The surface this binder covers is an exposed strand edge on the GOLD domain of mouse transmembrane emp24 domain-containing protein 1. It offers backbone hydrogen bonds, flanked by hydrophobic side chains and a few glutamates. All structures and outcomes here are computed, so better and worse refer to predictions rather than measured affinities.

Target sequence: KQCFYQSAPANASLETEYQVIGGAGLDVDFTLESPQGVLLVSESRKADGVHTVEPTEAGDYRLCFDNSFSTISEKLVFFELIF

Starting binder, a 94-residue miniprotein: GIKFEEKEKVLEPSEESLEELKKIALEFVKDDERLQEYVKIIFGFALKRYRENPNDKRIRITYFFLGLGDARFNLKIEILRKGKIKLKIIKRIN

The binder lays its second strand along this edge, with Arg60, Thr62, Phe64 and Leu66 pairing through the backbone with target Leu81, Phe79, Val77 and Lys75, respectively. Its second helix sets Tyr38 against target Leu76 and Arg49 against target Glu17 and Glu80. Each variant is made from the best design so far, and its changes carry forward only if it ranks higher.

Lysine in place of Arg58, with methionine in place of Leu66, keeps predicted affinity at the starting level. Lys58 still lies against target Phe83 and adds a backbone hydrogen bond to it, while Met66 keeps the leucine's contacts and also reaches target Gln2. Both changes preserve the side chain's character, and neither is kept.

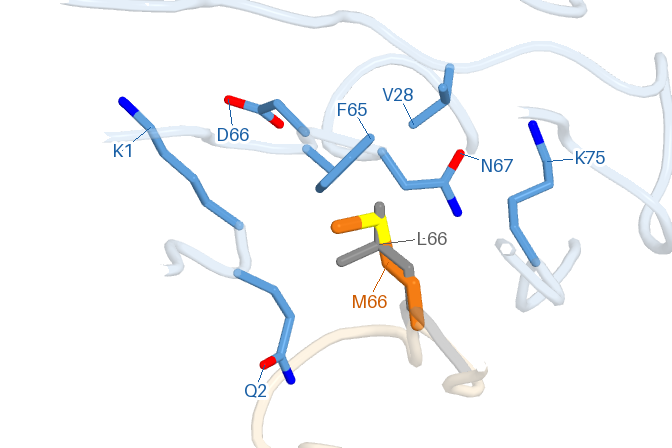
Methionine (orange) in place of Leu66 (gray), with target residues including Lys1, Gln2, Phe65 and Lys75 in blue. These views use one predicted model apiece and draw its polar contacts as dashes; a bond that most other predictions lack is treated as absent in the text.

The predicted outcome of histidine in place of Arg49, tyrosine in place of Phe65 and leucine in place of Asp70 is a large loss of binding. The variant cannot be placed reliably on the target, so its contacts are unknown. Losing the arginine's salt bridges to target Glu17 and Glu80 is one plausible cause.

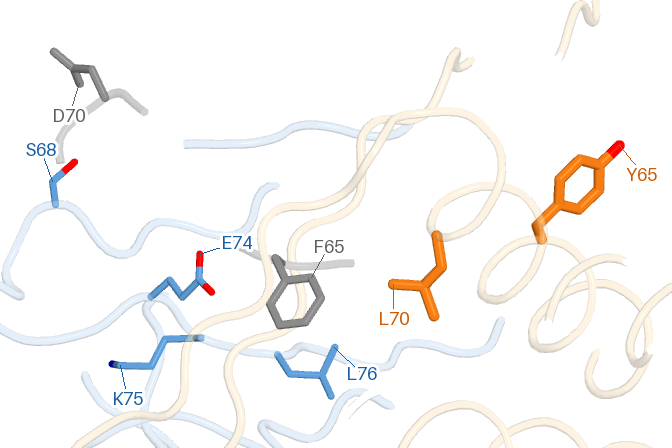
Tyrosine in place of Phe65 and leucine in place of Asp70, laid onto the earlier pose near target Ser68, Glu74 and Leu76.

With valine in place of Arg60, the modelled association seems to hold. The backbone hydrogen bond to target Leu81 survives, and the valine touches target Phe83. In this pose the position appears to need no charge. The starting design stays.

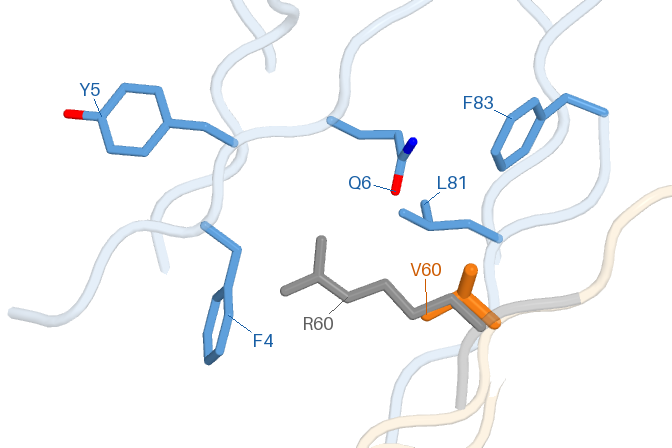
Valine in place of Arg60, beside target Phe4, Gln6, Leu81 and Phe83.

For histidine in place of Asn53, methionine in place of Arg60 and threonine in place of Gly69, the prediction is much weaker binding. No dependable model of the complex emerges. Asn53 and Gly69 sit in loops that only graze the target, and position 60 tolerates valine, so the old contacts do not explain the loss.

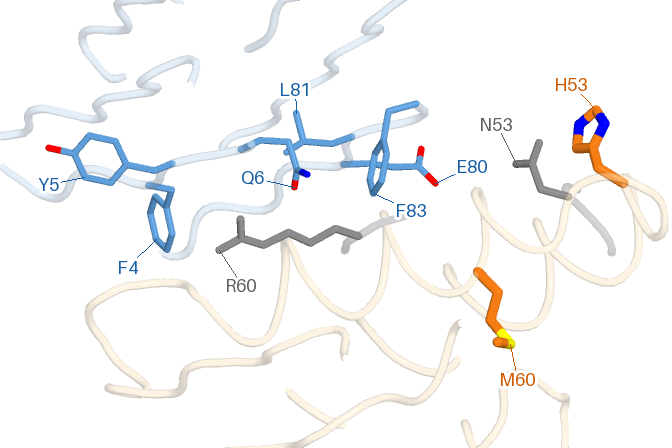
Methionine in place of Arg60 and histidine in place of Asn53, laid onto the earlier pose near target Glu80, Leu81 and Phe83.

Against the best design so far, asparagine in place of Tyr63 greatly raises predicted affinity. The tyrosine rests on target Ile21 and Phe78, whereas the asparagine lies against target Phe79 and pairs with its backbone. The binder's strand has slipped by one residue: Ile61 now pairs with target Leu81, Phe65 with target Val77, and Ile59 with target Phe83. Binder Arg58 also gains a salt bridge to target Glu15.

Side chains alternate between the faces of a strand, so this shift in register gives them new partners. The gain probably comes from that whole rearrangement, which a smaller residue at 63 may favor. Asn63 is carried forward.

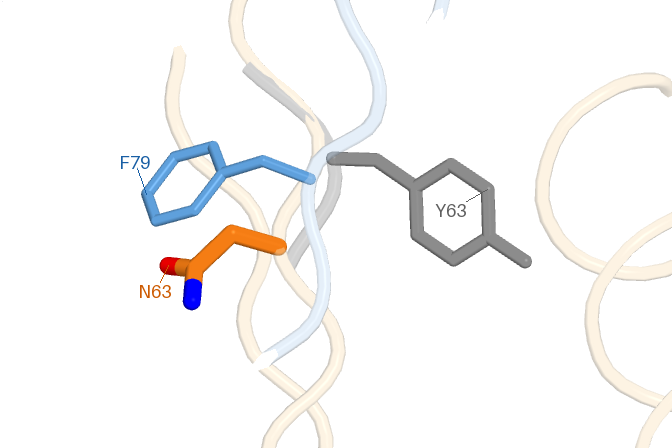
Asparagine in place of Tyr63 beside target Phe79, with the old binder laid onto the new pose.

Glutamate in place of Arg58, with tyrosine in place of Asn63, brings a large loss in computed engagement. Glu58 gives up the salt bridge to target Glu15 and the contact with target Phe83. Tyr63 stays in the new register, where its ring meets target Phe4 and Phe79. The reversed charge, the added bulk or both could be responsible.

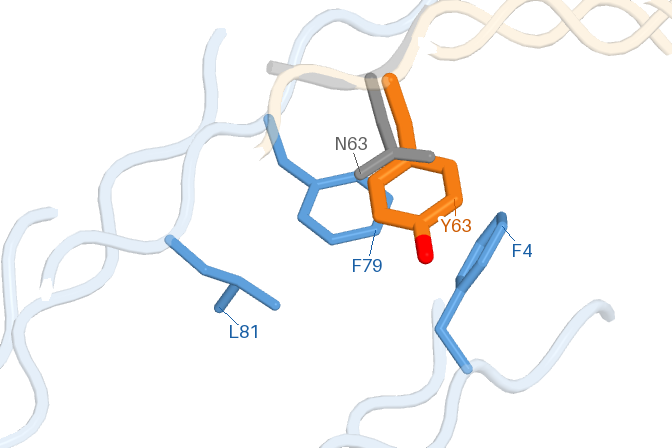
Tyrosine in place of Asn63, among target Phe4, Phe79 and Leu81.

With threonine in place of Ile61, phenylalanine in place of Leu66 and valine in place of Ala71, the modelled association seems to deteriorate. Thr61 still pairs with target Leu81 and adds a side-chain hydrogen bond, and Phe66 covers target Glu74 and Leu76 as the leucine does. Val71 loses a backbone hydrogen bond to target Gln2. A less hydrophobic residue at 61 may contribute, but the contacts single out no cause.

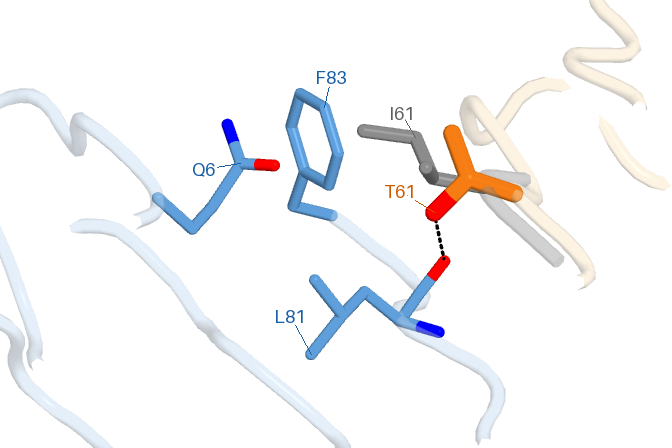
Threonine in place of Ile61, near target Gln6, Leu81 and Phe83.

For glutamate in place of Arg60 and tyrosine in place of Phe65, predicted binding is sharply weakened. In the shifted register Arg60 forms a salt bridge with target Glu80, and a glutamate, which matches that charge, hardly makes contact. Tyr65 keeps its backbone pairing but loses the target's aromatic cluster of Phe4, Phe65 and Phe79, where a hydroxyl may be hard to accommodate. Neither change is kept.

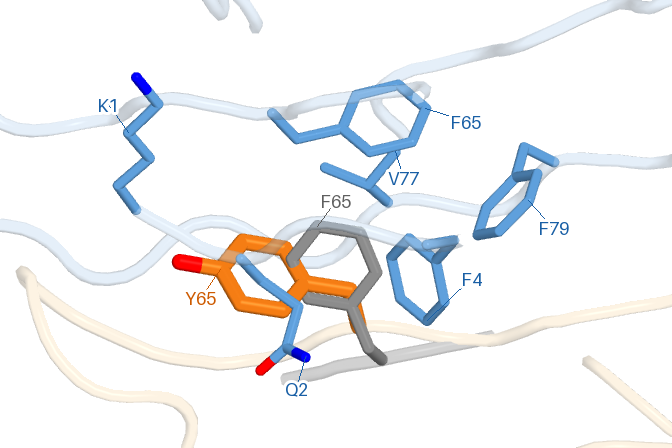
Tyrosine in place of binder Phe65, with target Gln2, Phe4, Phe65, Val77 and Phe79.

Leucine in place of Phe64, tryptophan in place of Leu66 and aspartate in place of Leu80 together raise predicted affinity above that of the best design so far. Leu64 keeps contact with target Phe78 and trades target Ile21 for Leu76. Trp66 lies on target Glu74 and Leu76, which its broad ring may cover more fully than leucine does. Position 80, on the third strand, has no lasting target contact before or after. The credit cannot be divided, and all three changes carry forward.

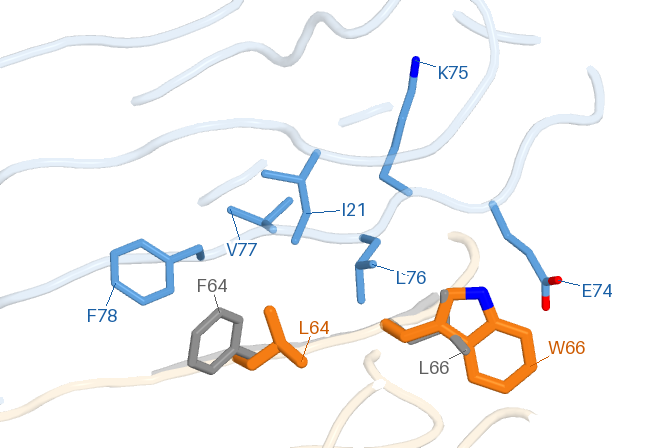
Leucine in place of Phe64 and tryptophan in place of Leu66, with target Ile21, Glu74, Leu76 and Phe78.

The expected outcome of valine in place of Tyr38, isoleucine in place of Arg60 and asparagine in place of Ile61 is a loss of engagement. Val38 still reaches target Leu76, but Ile60 cannot form the salt bridge to target Glu80. The binder also slides, so that Asn61 pairs with target Phe79 instead of Leu81. This breaks the links from Arg58 to target Glu15 and from Ile59 to target Phe83, suggesting a less favorable register.

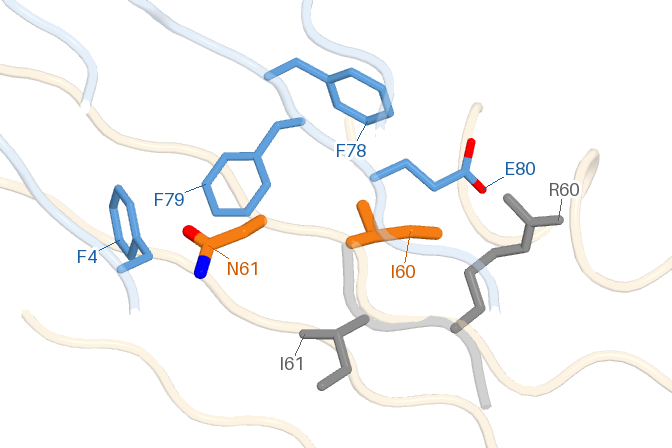
Asparagine in place of Ile61 and isoleucine in place of Arg60 near target Phe78, Phe79 and Glu80, with the old binder laid onto the new pose.

With alanine in place of Phe65, the computed association seems to hold. Of the ring's packing partners, only target Phe4 remains, but the backbone hydrogen bond to target Val77 persists. Binder Leu68 picks up contacts with target Lys1, Gln2 and Phe65, which may compensate. With no gain, the phenylalanine stays.

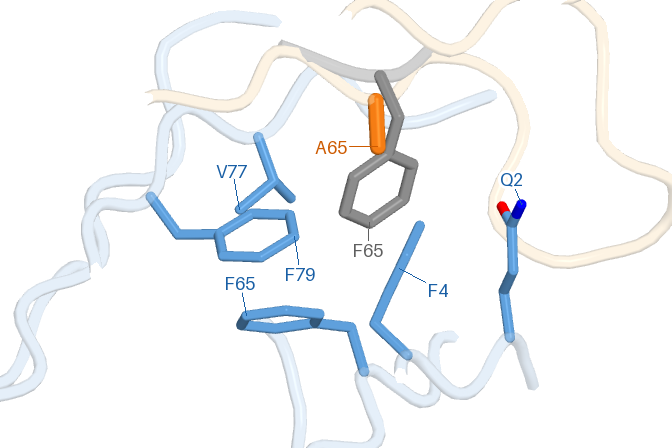
Alanine in place of binder Phe65, with target Phe4, Phe65, Val77 and Phe79.

For phenylalanine in place of Tyr38, predicted binding is unchanged. Either ring rests on target Leu76, so the hydroxyl appears to add little at this helix position. Tyr38 remains.

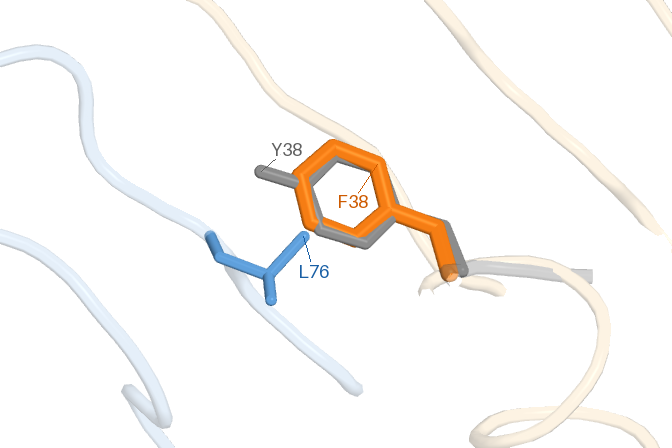
Phenylalanine in place of Tyr38, beside target Leu76.

Methionine in place of Phe65, with glutamate in place of Gly69, leaves predicted affinity level with the best design so far. The flexible, nonpolar methionine retains most of the ring's partners. In the loop, Glu69 hydrogen bonds to the backbone of target Ser68 but approaches the like charge of target Asp66. These effects may be small or may cancel, and the variant is set aside.

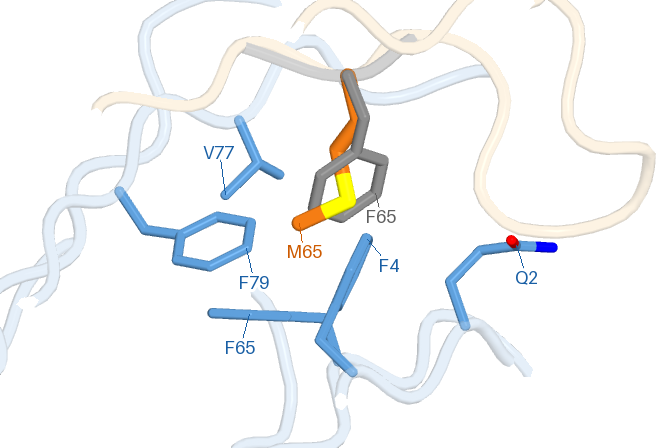
Methionine in place of binder Phe65, with target Phe4, Phe65, Val77 and Phe79.

Tyrosine in place of Phe45 and phenylalanine in place of Ala71 make no clear difference to modelled engagement. Tyr45 stays on target Phe78 and adds a hydrogen bond to target Glu80, while binder Arg49 loses its salt bridge to the same glutamate. One polar contact seems simply to replace another. Phe71 still touches target Gln2, without the backbone hydrogen bond. Neither change carries forward.

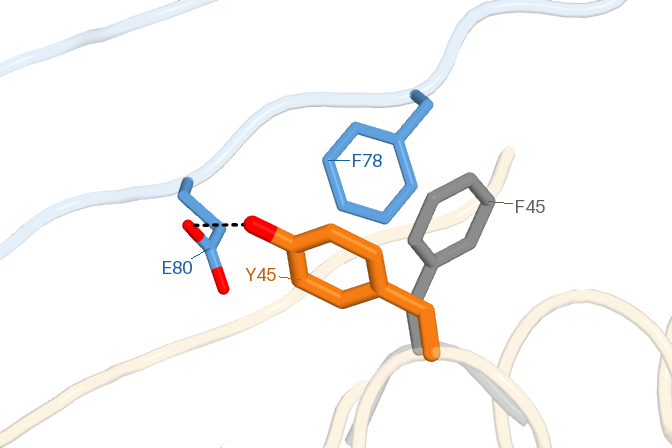
Tyrosine in place of Phe45, beside target Phe78 and Glu80.

With tyrosine in place of Asn63, phenylalanine in place of Leu64 and lysine in place of Leu68, the predicted association deteriorates greatly. Tyr63 again meets target Phe4 and Phe79, and Phe64 adds contact with target Ile21. Lys68 stays on the target loop that the leucine covers, bonding to the backbone of Ser70 and Thr71 there. These contacts do not account for so large a loss, though tyrosine at 63 is once more part of a much poorer design.

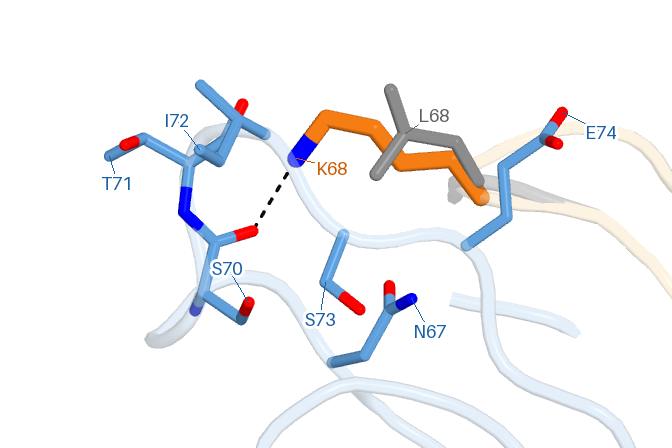
Lysine in place of Leu68, beside target Asn67 and the loop from Ser70 to Glu74.

For proline in place of Leu64, methionine in place of Phe65 and methionine in place of Arg72, computed binding is far weaker. Pro64 loses the leucine's packing against target Leu76 and Phe78, and Met72 loses a salt bridge to target Glu74. Met65 still pairs with target Val77 and is tolerated in an earlier variant. Proline is the likeliest cause, since its constrained backbone and missing amide hydrogen suit a paired strand poorly.

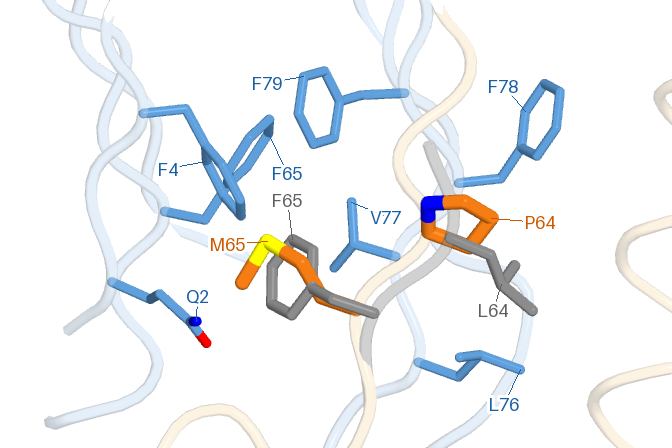
Proline in place of Leu64 and methionine in place of binder Phe65, with target Phe4 and Leu76 through Phe79.

Compared with the best design so far, isoleucine in place of Phe45 with leucine in place of Thr62 raises predicted affinity. Ile45 keeps the contact with target Phe78. Leu62 lies against target Phe78 and Glu80, giving up the threonine's hydrogen bond to that glutamate. The two aliphatic side chains may fit around the target's ring more snugly, although neither is tested alone. Both are kept.

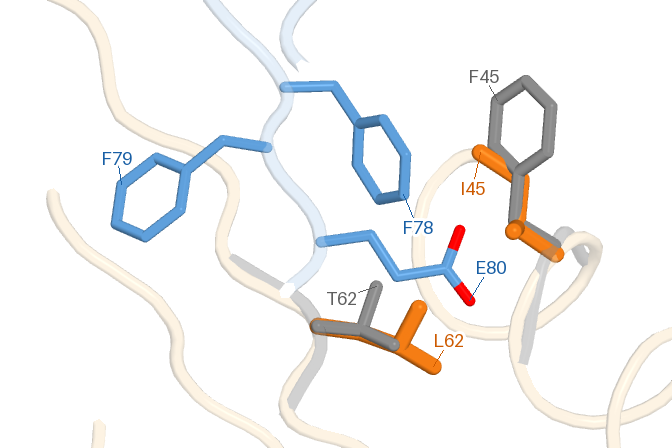
Leucine in place of Thr62 and isoleucine in place of Phe45, with target Phe78, Phe79 and Glu80.

This variant is the best overall, with a confidently predicted interface that ranks far above the start. It carries Ile45, Leu62, Asn63, Leu64, Trp66 and Asp80.

Final sequence: GIKFEEKEKVLEPSEESLEELKKIALEFVKDDERLQEYVKIIFGIALKRYRENPNDKRIRILNLFWGLGDARFNLKIEIDRKGKIKLKIIKRIN

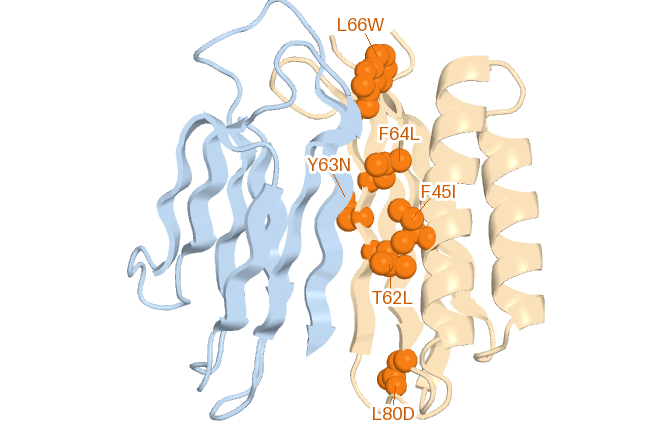
The final complex, with the target in pale blue, the binder in pale orange and side chains that differ from the start as orange spheres.

For this target, the predictions favor a strand in one particular register, with binder positions 59, 61, 63, 65 and 67 paired to target Phe83, Leu81, Phe79, Val77 and Lys75. Asparagine in place of tyrosine at 63 is the one change that brings a gain on its own. The best design covers target Leu76 and Phe78 with hydrophobic side chains, aliphatic at 45, 62 and 64 and aromatic at 38 and 66. It also keeps isoleucine at 61, and arginines at 49, 58 and 60 to meet target Glu15 and Glu80. Binder position 65 is more forgiving than its contacts suggest, accepting alanine or methionine as well as phenylalanine.

The predictions argue most directly against tyrosine at 63. On the less certain evidence of combined changes, they also disfavor proline in the pairing strand, glutamate at 58 or 60, polar residues at 61 and tyrosine at 65.